Client: The target is a bacterial PqqD family protein. Where does the antibody Fv sit on it?

Consultant: On a helix rich in basic residues, a neighbouring strand and nearby loops, including the N-terminal one. Every structure and binding effect we discuss is computed, not measured.

Client: The target sequence is: MTDEPSFATVRPRRLLEWREEDGRCVLLRPRLGSSRLARWVAGLGGDPYYRIRLDEVGTLIWKACDGQTALADIVARMRKRFGDQVEPADRRLAQFVRKMVKGRMITVDHPEETGDRRQETGGAGGLRRL

The starting Fv is: VH: QVQLVQSGAEVKKPGASVKVSCKASGYDFRYSDINWVRQAPGQGLEWMGEIDNLTDDTYYDEKFQGRVTMTRDTSISTAYMELSRLRSDDTAVYYCARAFIFEENYFDYWGQGTTVTVSS VL: DIQMTQSPSFLSASVGDRVTITCRASQSISSYLAWYQQKPEKAPKRLIYKASTLASGVPSRFSGSGSGTEFTLTISSLQPEDFATYYCQQVFSDSKTFGQGTKLEIK

Co-folded model of the target and the binder:
């Protein structure tokens, strides 16, 4: 096994604007391919966004995609919150992540970048308190 | 170690079909797309399409719509590309390439290539 | 369909030179670009992804830059093993198109 990314090291990060309505995330995908064009259309009174509504499981996953939480920890949160309803949780998370990456809604960070940043520890390294 | 091993060279006549295989090892095959890329002699790389090994969803470049079929068999970690109604300008080296779920859509490992020759 | 145009098509250089290869997209692709090196009769090898991130095992003399529509691959000090053909690829759209390639030859 090389230094290949894994559930323990990959940290997904959101790329879309979003809001929360009634405990569920609503993702805002620009109709015109960019947020600048979308905001310009909104200024003219148009609807610049496709709205993507997530269910409870999707909402938990989306909120956890902060660039700081590894996939393994997201799986653990899914199991704690939803129990057997989300099993097999790791495959379900993998499918969600792949769909969101293909849709340009999230990106993933690689272990190489994480490893390098963890070694750069000046004052920042002490910010993780337990 | 991740490895993609392709089937051997093929010689075909115009109008025939060819089916190239790509056997993956060293990772969970389901967590990838397999992309197919060809290269005619002395020419550049041409993307043909992809198959999502988890969902069986495919997407083909417009140039190949109606002539290409991409399939996979997850039980043997193998992807296939079939190109029908072959023409002489389909002569090329055909590559499979992995887009791993955690590498986004970037191709990190490639097969060795399969030479397909279409001649009268 | 997003067209990728590389320049130059051919580049002649000496060992030790700094070389620059440019890739231009017909529309914005954000930073969804990769660079590949291909030697004769070999499969391509990924050098750069996400426009500027160096792939594992690739020497630090390779670097990538750009976003939007214009991207650059730079080799800071050309080595004998760097004589090859180089391709850019966009992965922004569903159709993952390549540039036409740049053949880098020894002067």
């Amino acid at each position: 096994m090389t230094d290949e990314p894994s559930f323990a090291t990959v940290r997904p990060r959101r790329l879309l604007e979003w809001r929360e309505e009634d405990g569920r995330c609503v993702l805002l995908r620009p109709r015109l391919g960019s947020s600048r064009l979308a905001r310009w259309v909104a200024g003219l009174g148009g609807d610049p966004y496709y709205r993507i509504r997530l269910d409870e499981v999707g909402t938990l996953i989306w909120k956890a995609c902060d660039g700081q939480t590894a996939l393994a920890d997201i799986v653990a949160r899914m199991r704690k919150r939803f129990g057997d309803q989300v099993e097999p949780a790791d495959r379900r998370l993998a499918q969600f992540v792949r769909k969101m990456v293909k849709g340009r809604m999230i990106t993933v960070d690689h272990p190489e970048e994480t490893g390098d940043r963890r070694q750069e520890t000046g004052g920042a390294g002490g910010l993780r308190r337990l | 170690q991740v490895q993609l091993v392709q089937s051997g060279a093929e010689v075909k006549k115009p109008g025939a079909s060819v089916k190239v295989s790509c056997k993956a090892s060293g990772y969970d095959f389901r967590y990838s797309d397999i992309n197919w890329v060809r290269q005619a002699p002395g020419q550049g790389l041409e993307w043909m399409g992809e198959i999502d090994n988890l969902t069986d969803d495919t997407y083909y470049d417009e140039k190949f719509q109606g002539r290409v079929t991409m399939t996979r068999d997850t039980s043997i970690s193998t992807a296939y590309m079939e190109l029908s109604r072959l023409r002489s300008d389909d002569t090329a080296v055909y590559y499979c390439a992995r887009a791993f779920i955690f590498e986004e859509n970037y191709f990190d490992y490639w097969g060795q290539g399969t030479t397909v020759t279409v001649s009268s | 369909d997003i067209q990728m145009t590389q320049s130059p098509s051919f580049l002649s250089a000496s060992v030790g030179d700094r070389v620059t290869i440019t890739c231009r997209a017909s529309q914005s692709i954000s930073s969804y670009l990769a660079w590949y090196q291909q030697k004769p009769e070999k499969a391509p090898k990924r050098l750069i992804y996400k426009a500027s991130t160096l792939a594992s095992g690739v020497p630090s003399r390779f670097s990538g830059s750009g976003s939007g529509t214009e991207f650059t691959l730079t080799i800071s000090s050309l080595q004998p093993e760097d004589f090859a053909t180089y391709y850019c690829q966009q992965v922004f759209s569903d159709s993952k198109t390549f540039g036409q390639g740049t053949k880098l030859e020894i002067k």

Consultant: Numbering runs sequentially along each chain. Binder residues carry VH or VL, and the rest are the target's. Each design is compared with the parent sequence, the best so far.

Client: What do VH D52Y, F100W, I101F and F102S do together?

Consultant: Predicted affinity rises sharply, and this becomes the parent sequence. In CDR-H3, VH F101 keeps the isoleucine's contacts with A94 and R98 and adds F7, L71 and V97. VH F102 previously covered F7 and L71, so shrinking it may make room for its neighbour's ring. VH W100 lies against P5 instead of E4. In CDR-H2, VH Y52 trades a K102 salt bridge for packing against R98, while VH E50 picks up K102. No single substitution can take the credit.

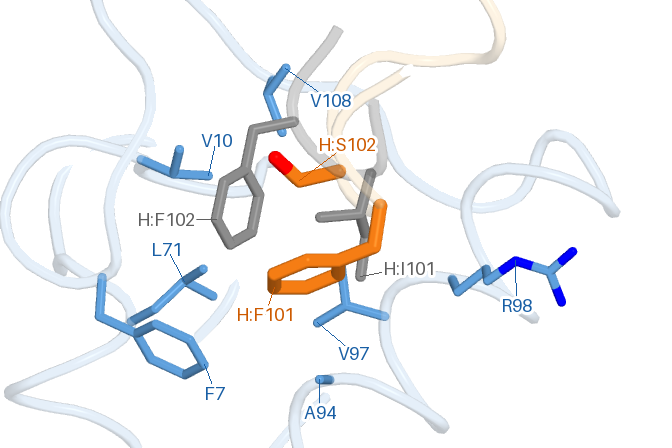
VH F102S and I101F near F7, L71 and V97, with old side chains gray, new ones orange and target residues blue. Throughout, dashed lines are the polar contacts of just the one model drawn; the text counts only contacts that most of the models share.

Client: What about VH S102V with VL K50N?

Consultant: Computed binding goes down steeply. The valine meets V97 and V108 more closely than serine, but CDR-L2 loses the lysine's salt bridge to E113 and hydrogen bond to the V108 backbone. VH E103 also lets go of H110. These polar losses may outweigh the added packing.

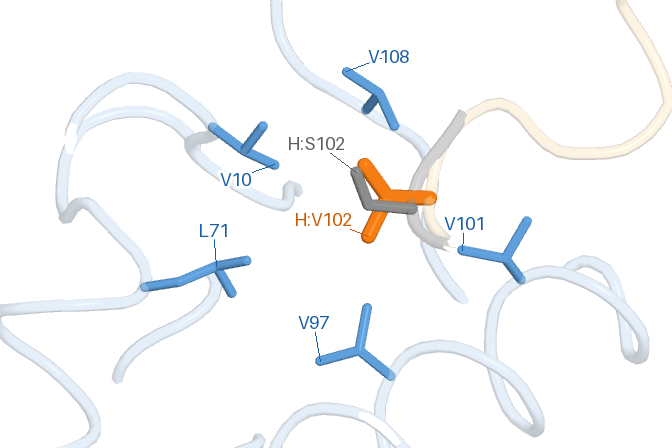
VH S102V beside V97, V101 and V108.

Client: And VH D33E, W100M, S102A and E104T?

Consultant: That design is predicted to bind far worse. VH E33 bridges to K102 as well as R98, VH M100 still meets P5, and VH A102 stays in light contact. However, VH T104 only grazes V101 and lacks the glutamate's hydrogen bond to T107. Packing against R91, R98 and H110 also thins, which extra salt bridges apparently cannot offset.

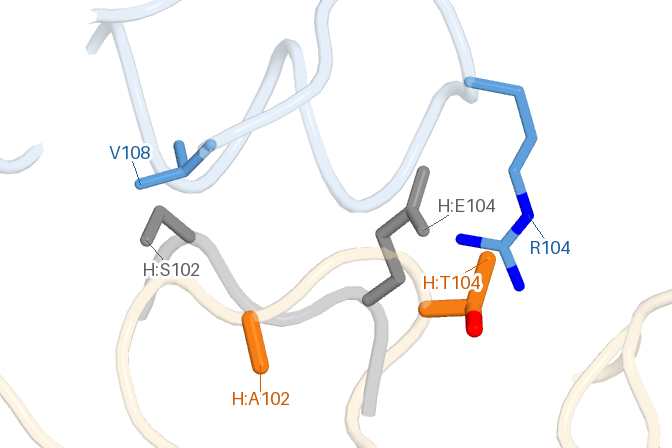
VH E104T and S102A near R104 and V108, with the parent overlaid on the new pose.

Client: How does VH E50D fare alone?

Consultant: Predicted affinity falls. This CDR-H2 position loses its salt bridge to K102, and VH N105 loses its hydrogen bond to the same lysine. Aspartate keeps the charge but is one methylene shorter, probably too short to reach.

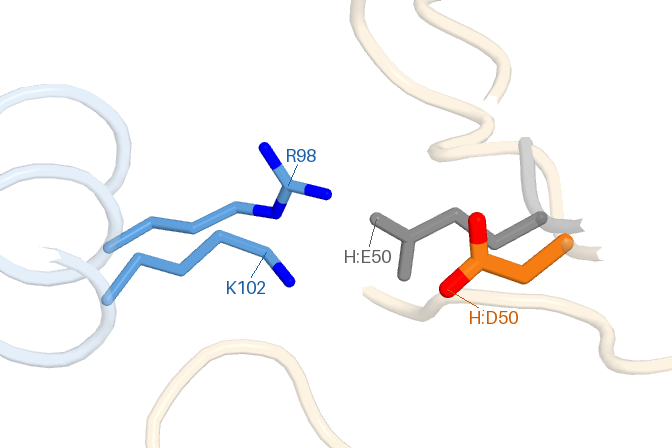
VH E50D with R98 and K102.

Client: Suppose we combine VH Y31F, L54S and W100D with VL K50S.

Consultant: The modelled interface deteriorates badly. No reliable pose emerges, so only the old contacts offer clues. The substitutions remove the hydroxyl available to D90, the hydrophobic groups against R91 and P5, and the lysine paired with E113. Any could matter.

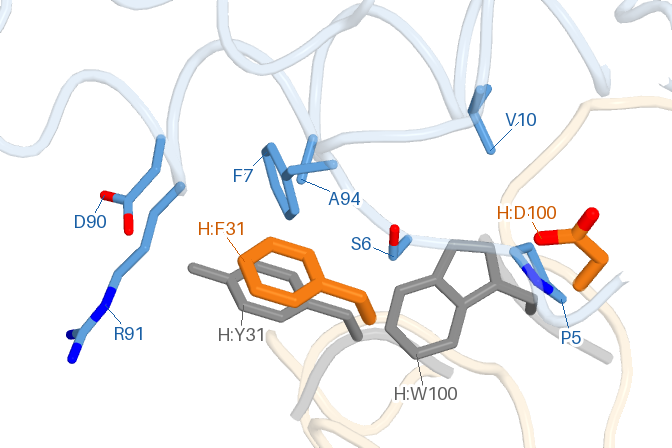
VH Y31F and W100D on the parent's pose, near P5, F7 and D90.

Client: What happens with VH S102W and VL L54Y?

Consultant: Computed binding drops a long way. The tryptophan spreads over P5, F7, V10, L71 and V108, while VL Y54 reaches G115 through R117, where leucine had no lasting contact. The pose shifts and VH F101 loses F7 and L71, suggesting that the adjacent CDR-H3 rings compete for one patch.

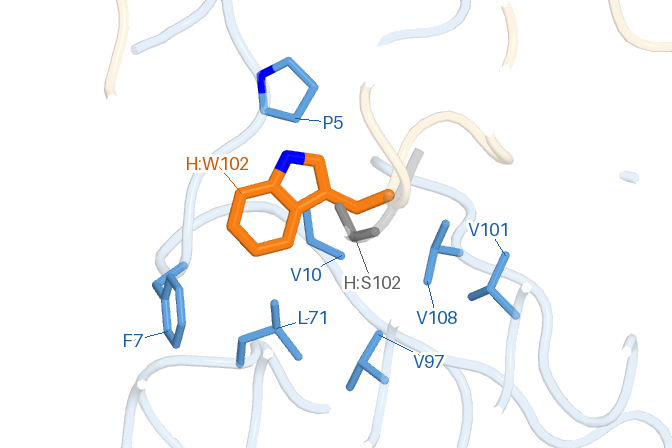
VH S102W among P5, F7, V10, L71 and V108.

Client: And VH Y31N by itself?

Consultant: It is predicted to bind much worse, with no dependable placement on the target. The parent's CDR-H1 tyrosine rests against F7, R91 and A94 and hydrogen-bonds to D90. Asparagine can form hydrogen bonds too, but presumably lacks the necessary reach and surface.

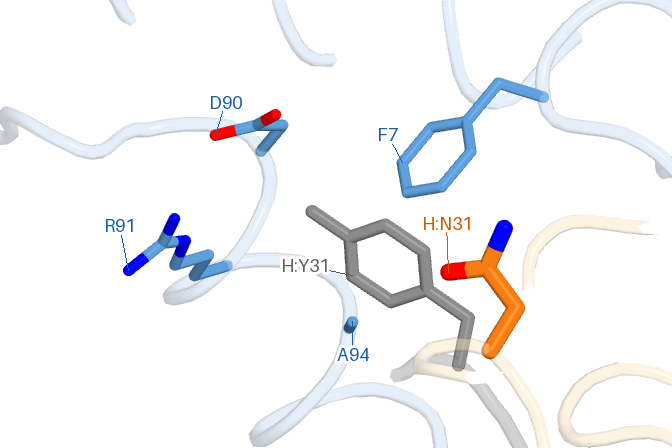
VH Y31N on the parent's pose, beside F7, D90, R91 and A94.

Client: What follows from VH F101E plus VL K96E?

Consultant: Predicted affinity falls sharply, and the pose is uncertain. Reversing the CDR-L3 charge could in principle relieve repulsion from K102. But VH E101 would put a carboxylate among F7, L71 and V97, where shedding its water is likely costly.

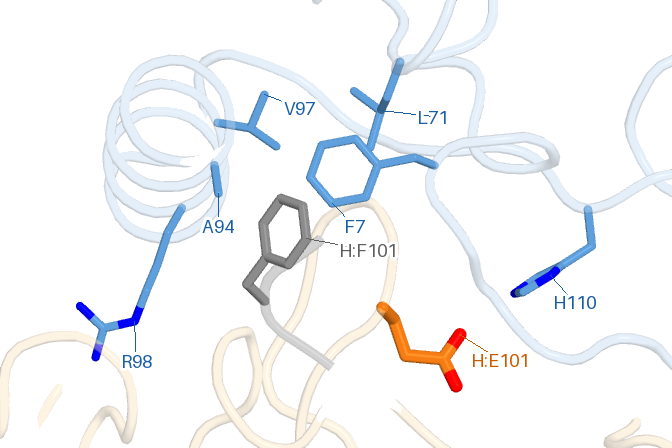
VH F101E on the parent's pose, near F7, L71 and V97.

Client: How about VH Y31L and R98K?

Consultant: Computed binding goes far down, leaving no trustworthy pose. Leucine cannot reproduce the tyrosine's hydrogen bond to D90, and lysine at the base of CDR-H3 may not preserve the arginine's salt bridge to E4. Their effects cannot be separated.

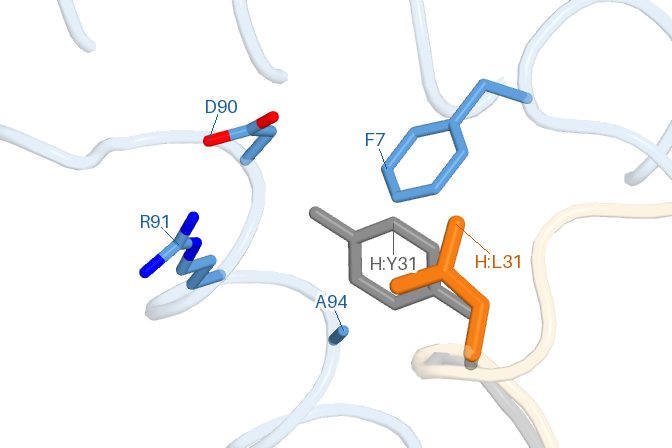
VH Y31L on the parent's pose, with F7, D90 and A94.

Client: Take VH F101G and Y109F with VL Y32Q and F92L.

Consultant: The modelled interface deteriorates severely, and the new contacts cannot be assigned. Glycine removes the ring from the hydrophobic patch and may loosen CDR-H3. VH F109 lacks the hydroxyl for bonding to E4, and both VL substitutions alter residues that meet R104.

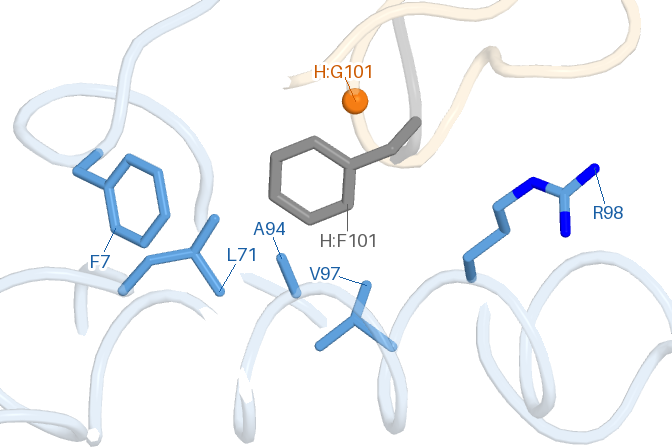
VH F101G on the parent's pose, facing F7, L71, A94 and V97.

Client: What does VH E104R do?

Consultant: Predicted affinity falls heavily, with no convincing pose. The glutamate lies against V101 and hydrogen-bonds to T107. Arginine is longer and positive, so crowding or repulsion from the target's nearby R104 is plausible.

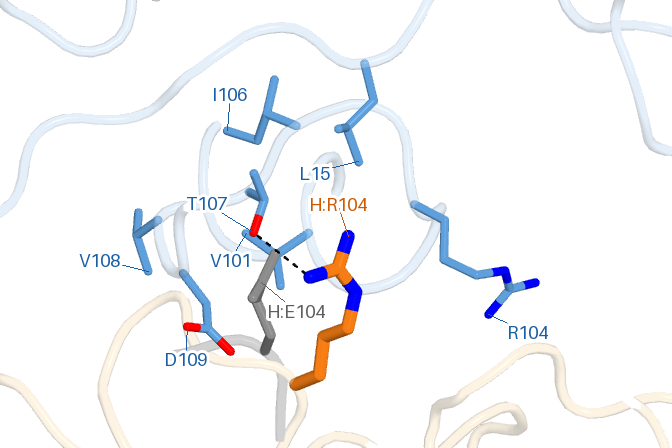
VH E104R near the target's V101, R104 and T107.

Client: And VH E50D and S102Y with VL L54V and S56K?

Consultant: Computed binding is about unchanged, so the parent sequence stays. VH D50 again loses K102, but VH E103 now pairs with it. VH Y102 covers V10, V101 and V108 and hydrogen-bonds to H110, although VH F101 loses F7. VL V54 brushes E112, and VL K56 settles against D3. Gains seem to balance losses, so a large residue at VH 102 can be tolerated in some combinations.

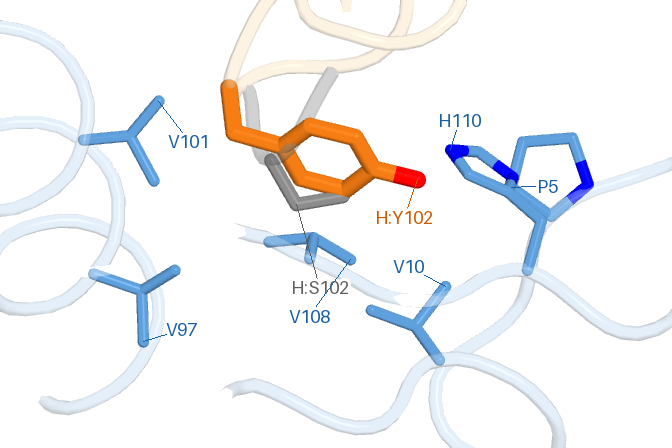
VH S102Y with V10, V101, V108 and H110.

Client: What about VH E104P?

Consultant: The modelled interface improves, making this the parent sequence. Proline gives up T107 but nestles against R98, V101 and K102. VH E50 gains a salt bridge to R98 and VH W100 a hydrogen bond to the P5 backbone, though VH E103 loses P5 and H110. The compact ring may suit the helix surface and stiffen CDR-H3.

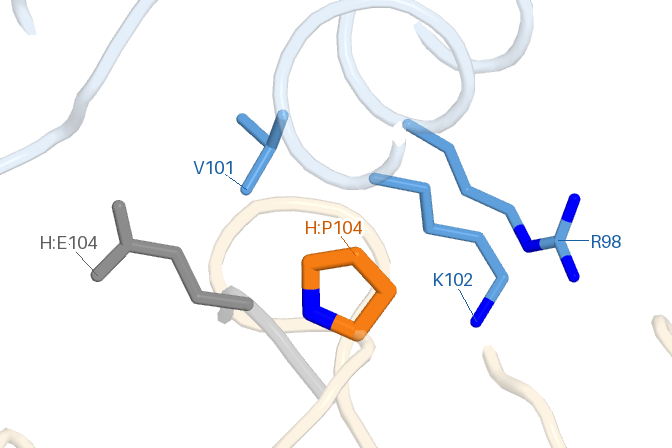
VH E104P beside R98, V101 and K102, with the previous parent overlaid on the new pose.

Client: How do VH L54E and Y109R fare?

Consultant: The design is predicted to bind better, and both substitutions are kept. In CDR-H2, VH E54 retains the leucine's packing against R91 and adds a salt bridge to it, while VH D57 gains one to R98. VH R109 only skims D3, where the parent's tyrosine has no stable contact. Charge pairing along the helix is the likelier cause, though neither substitution is isolated.

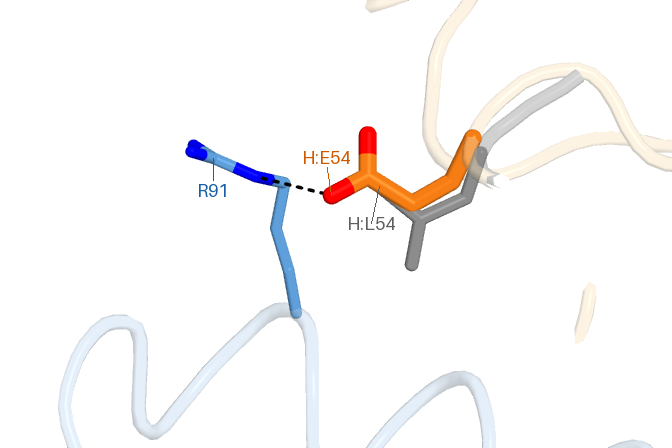
VH L54E beside R91, with the previous parent overlaid on the new pose.

Client: And VH Y52Q with F101N?

Consultant: Computed binding goes down greatly, and no clear pose remains. Smaller amides replace one ring lying on Q95 and R98 and another on F7, L71, A94 and V97, probably sacrificing too much packing.

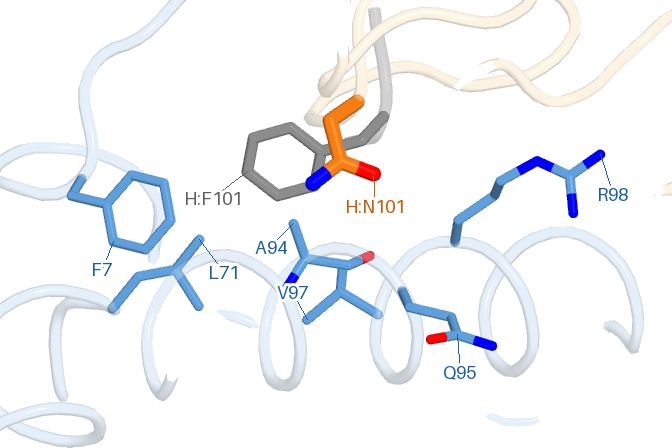
VH F101N on the parent's pose, near F7, L71, A94 and V97.

Client: Which design is best overall?

Consultant: The one carrying VH D52Y, L54E, F100W, I101F, F102S, E104P and Y109R, with VL unchanged. It is predicted to bind far better than the start, with a confidently modelled interface.

Its sequence is: VH: QVQLVQSGAEVKKPGASVKVSCKASGYDFRYSDINWVRQAPGQGLEWMGEIYNETDDTYYDEKFQGRVTMTRDTSISTAYMELSRLRSDDTAVYYCARAWFSEPNYFDRWGQGTTVTVSS VL: DIQMTQSPSFLSASVGDRVTITCRASQSISSYLAWYQQKPEKAPKRLIYKASTLASGVPSRFSGSGSGTEFTLTISSLQPEDFATYYCQQVFSDSKTFGQGTKLEIK

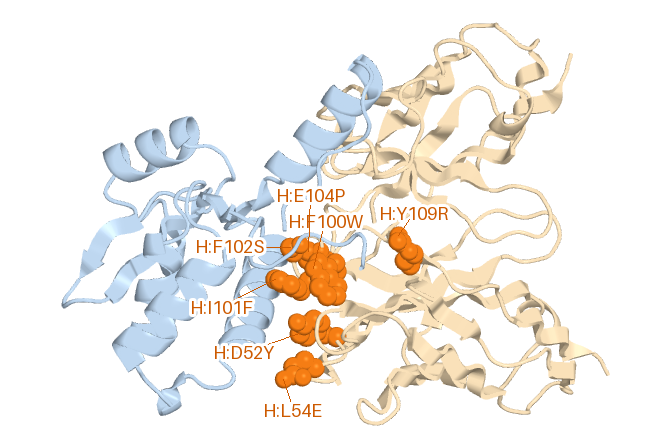
The whole complex, with the target pale blue, the binder pale orange and side chains that differ from the start as orange spheres.

Client: So what does this target want from a binder?

Consultant: The predictions favor two aromatic anchors: VH Y31 against F7, D90 and R91, and VH F101 in the hydrophobic patch, although the latter is only ever varied alongside other positions. They favor acids facing R91, R98 and K102, with glutamate's reach at VH 50 and probably glutamate at VH 54, plus proline at VH 104. VH Y52, W100 and S102 and VL K50 accompany these, with less certain individual roles. They argue against small or polar replacements for the anchors, arginine at VH 104, and bulk at VH 102 that displaces VH F101 from both F7 and L71.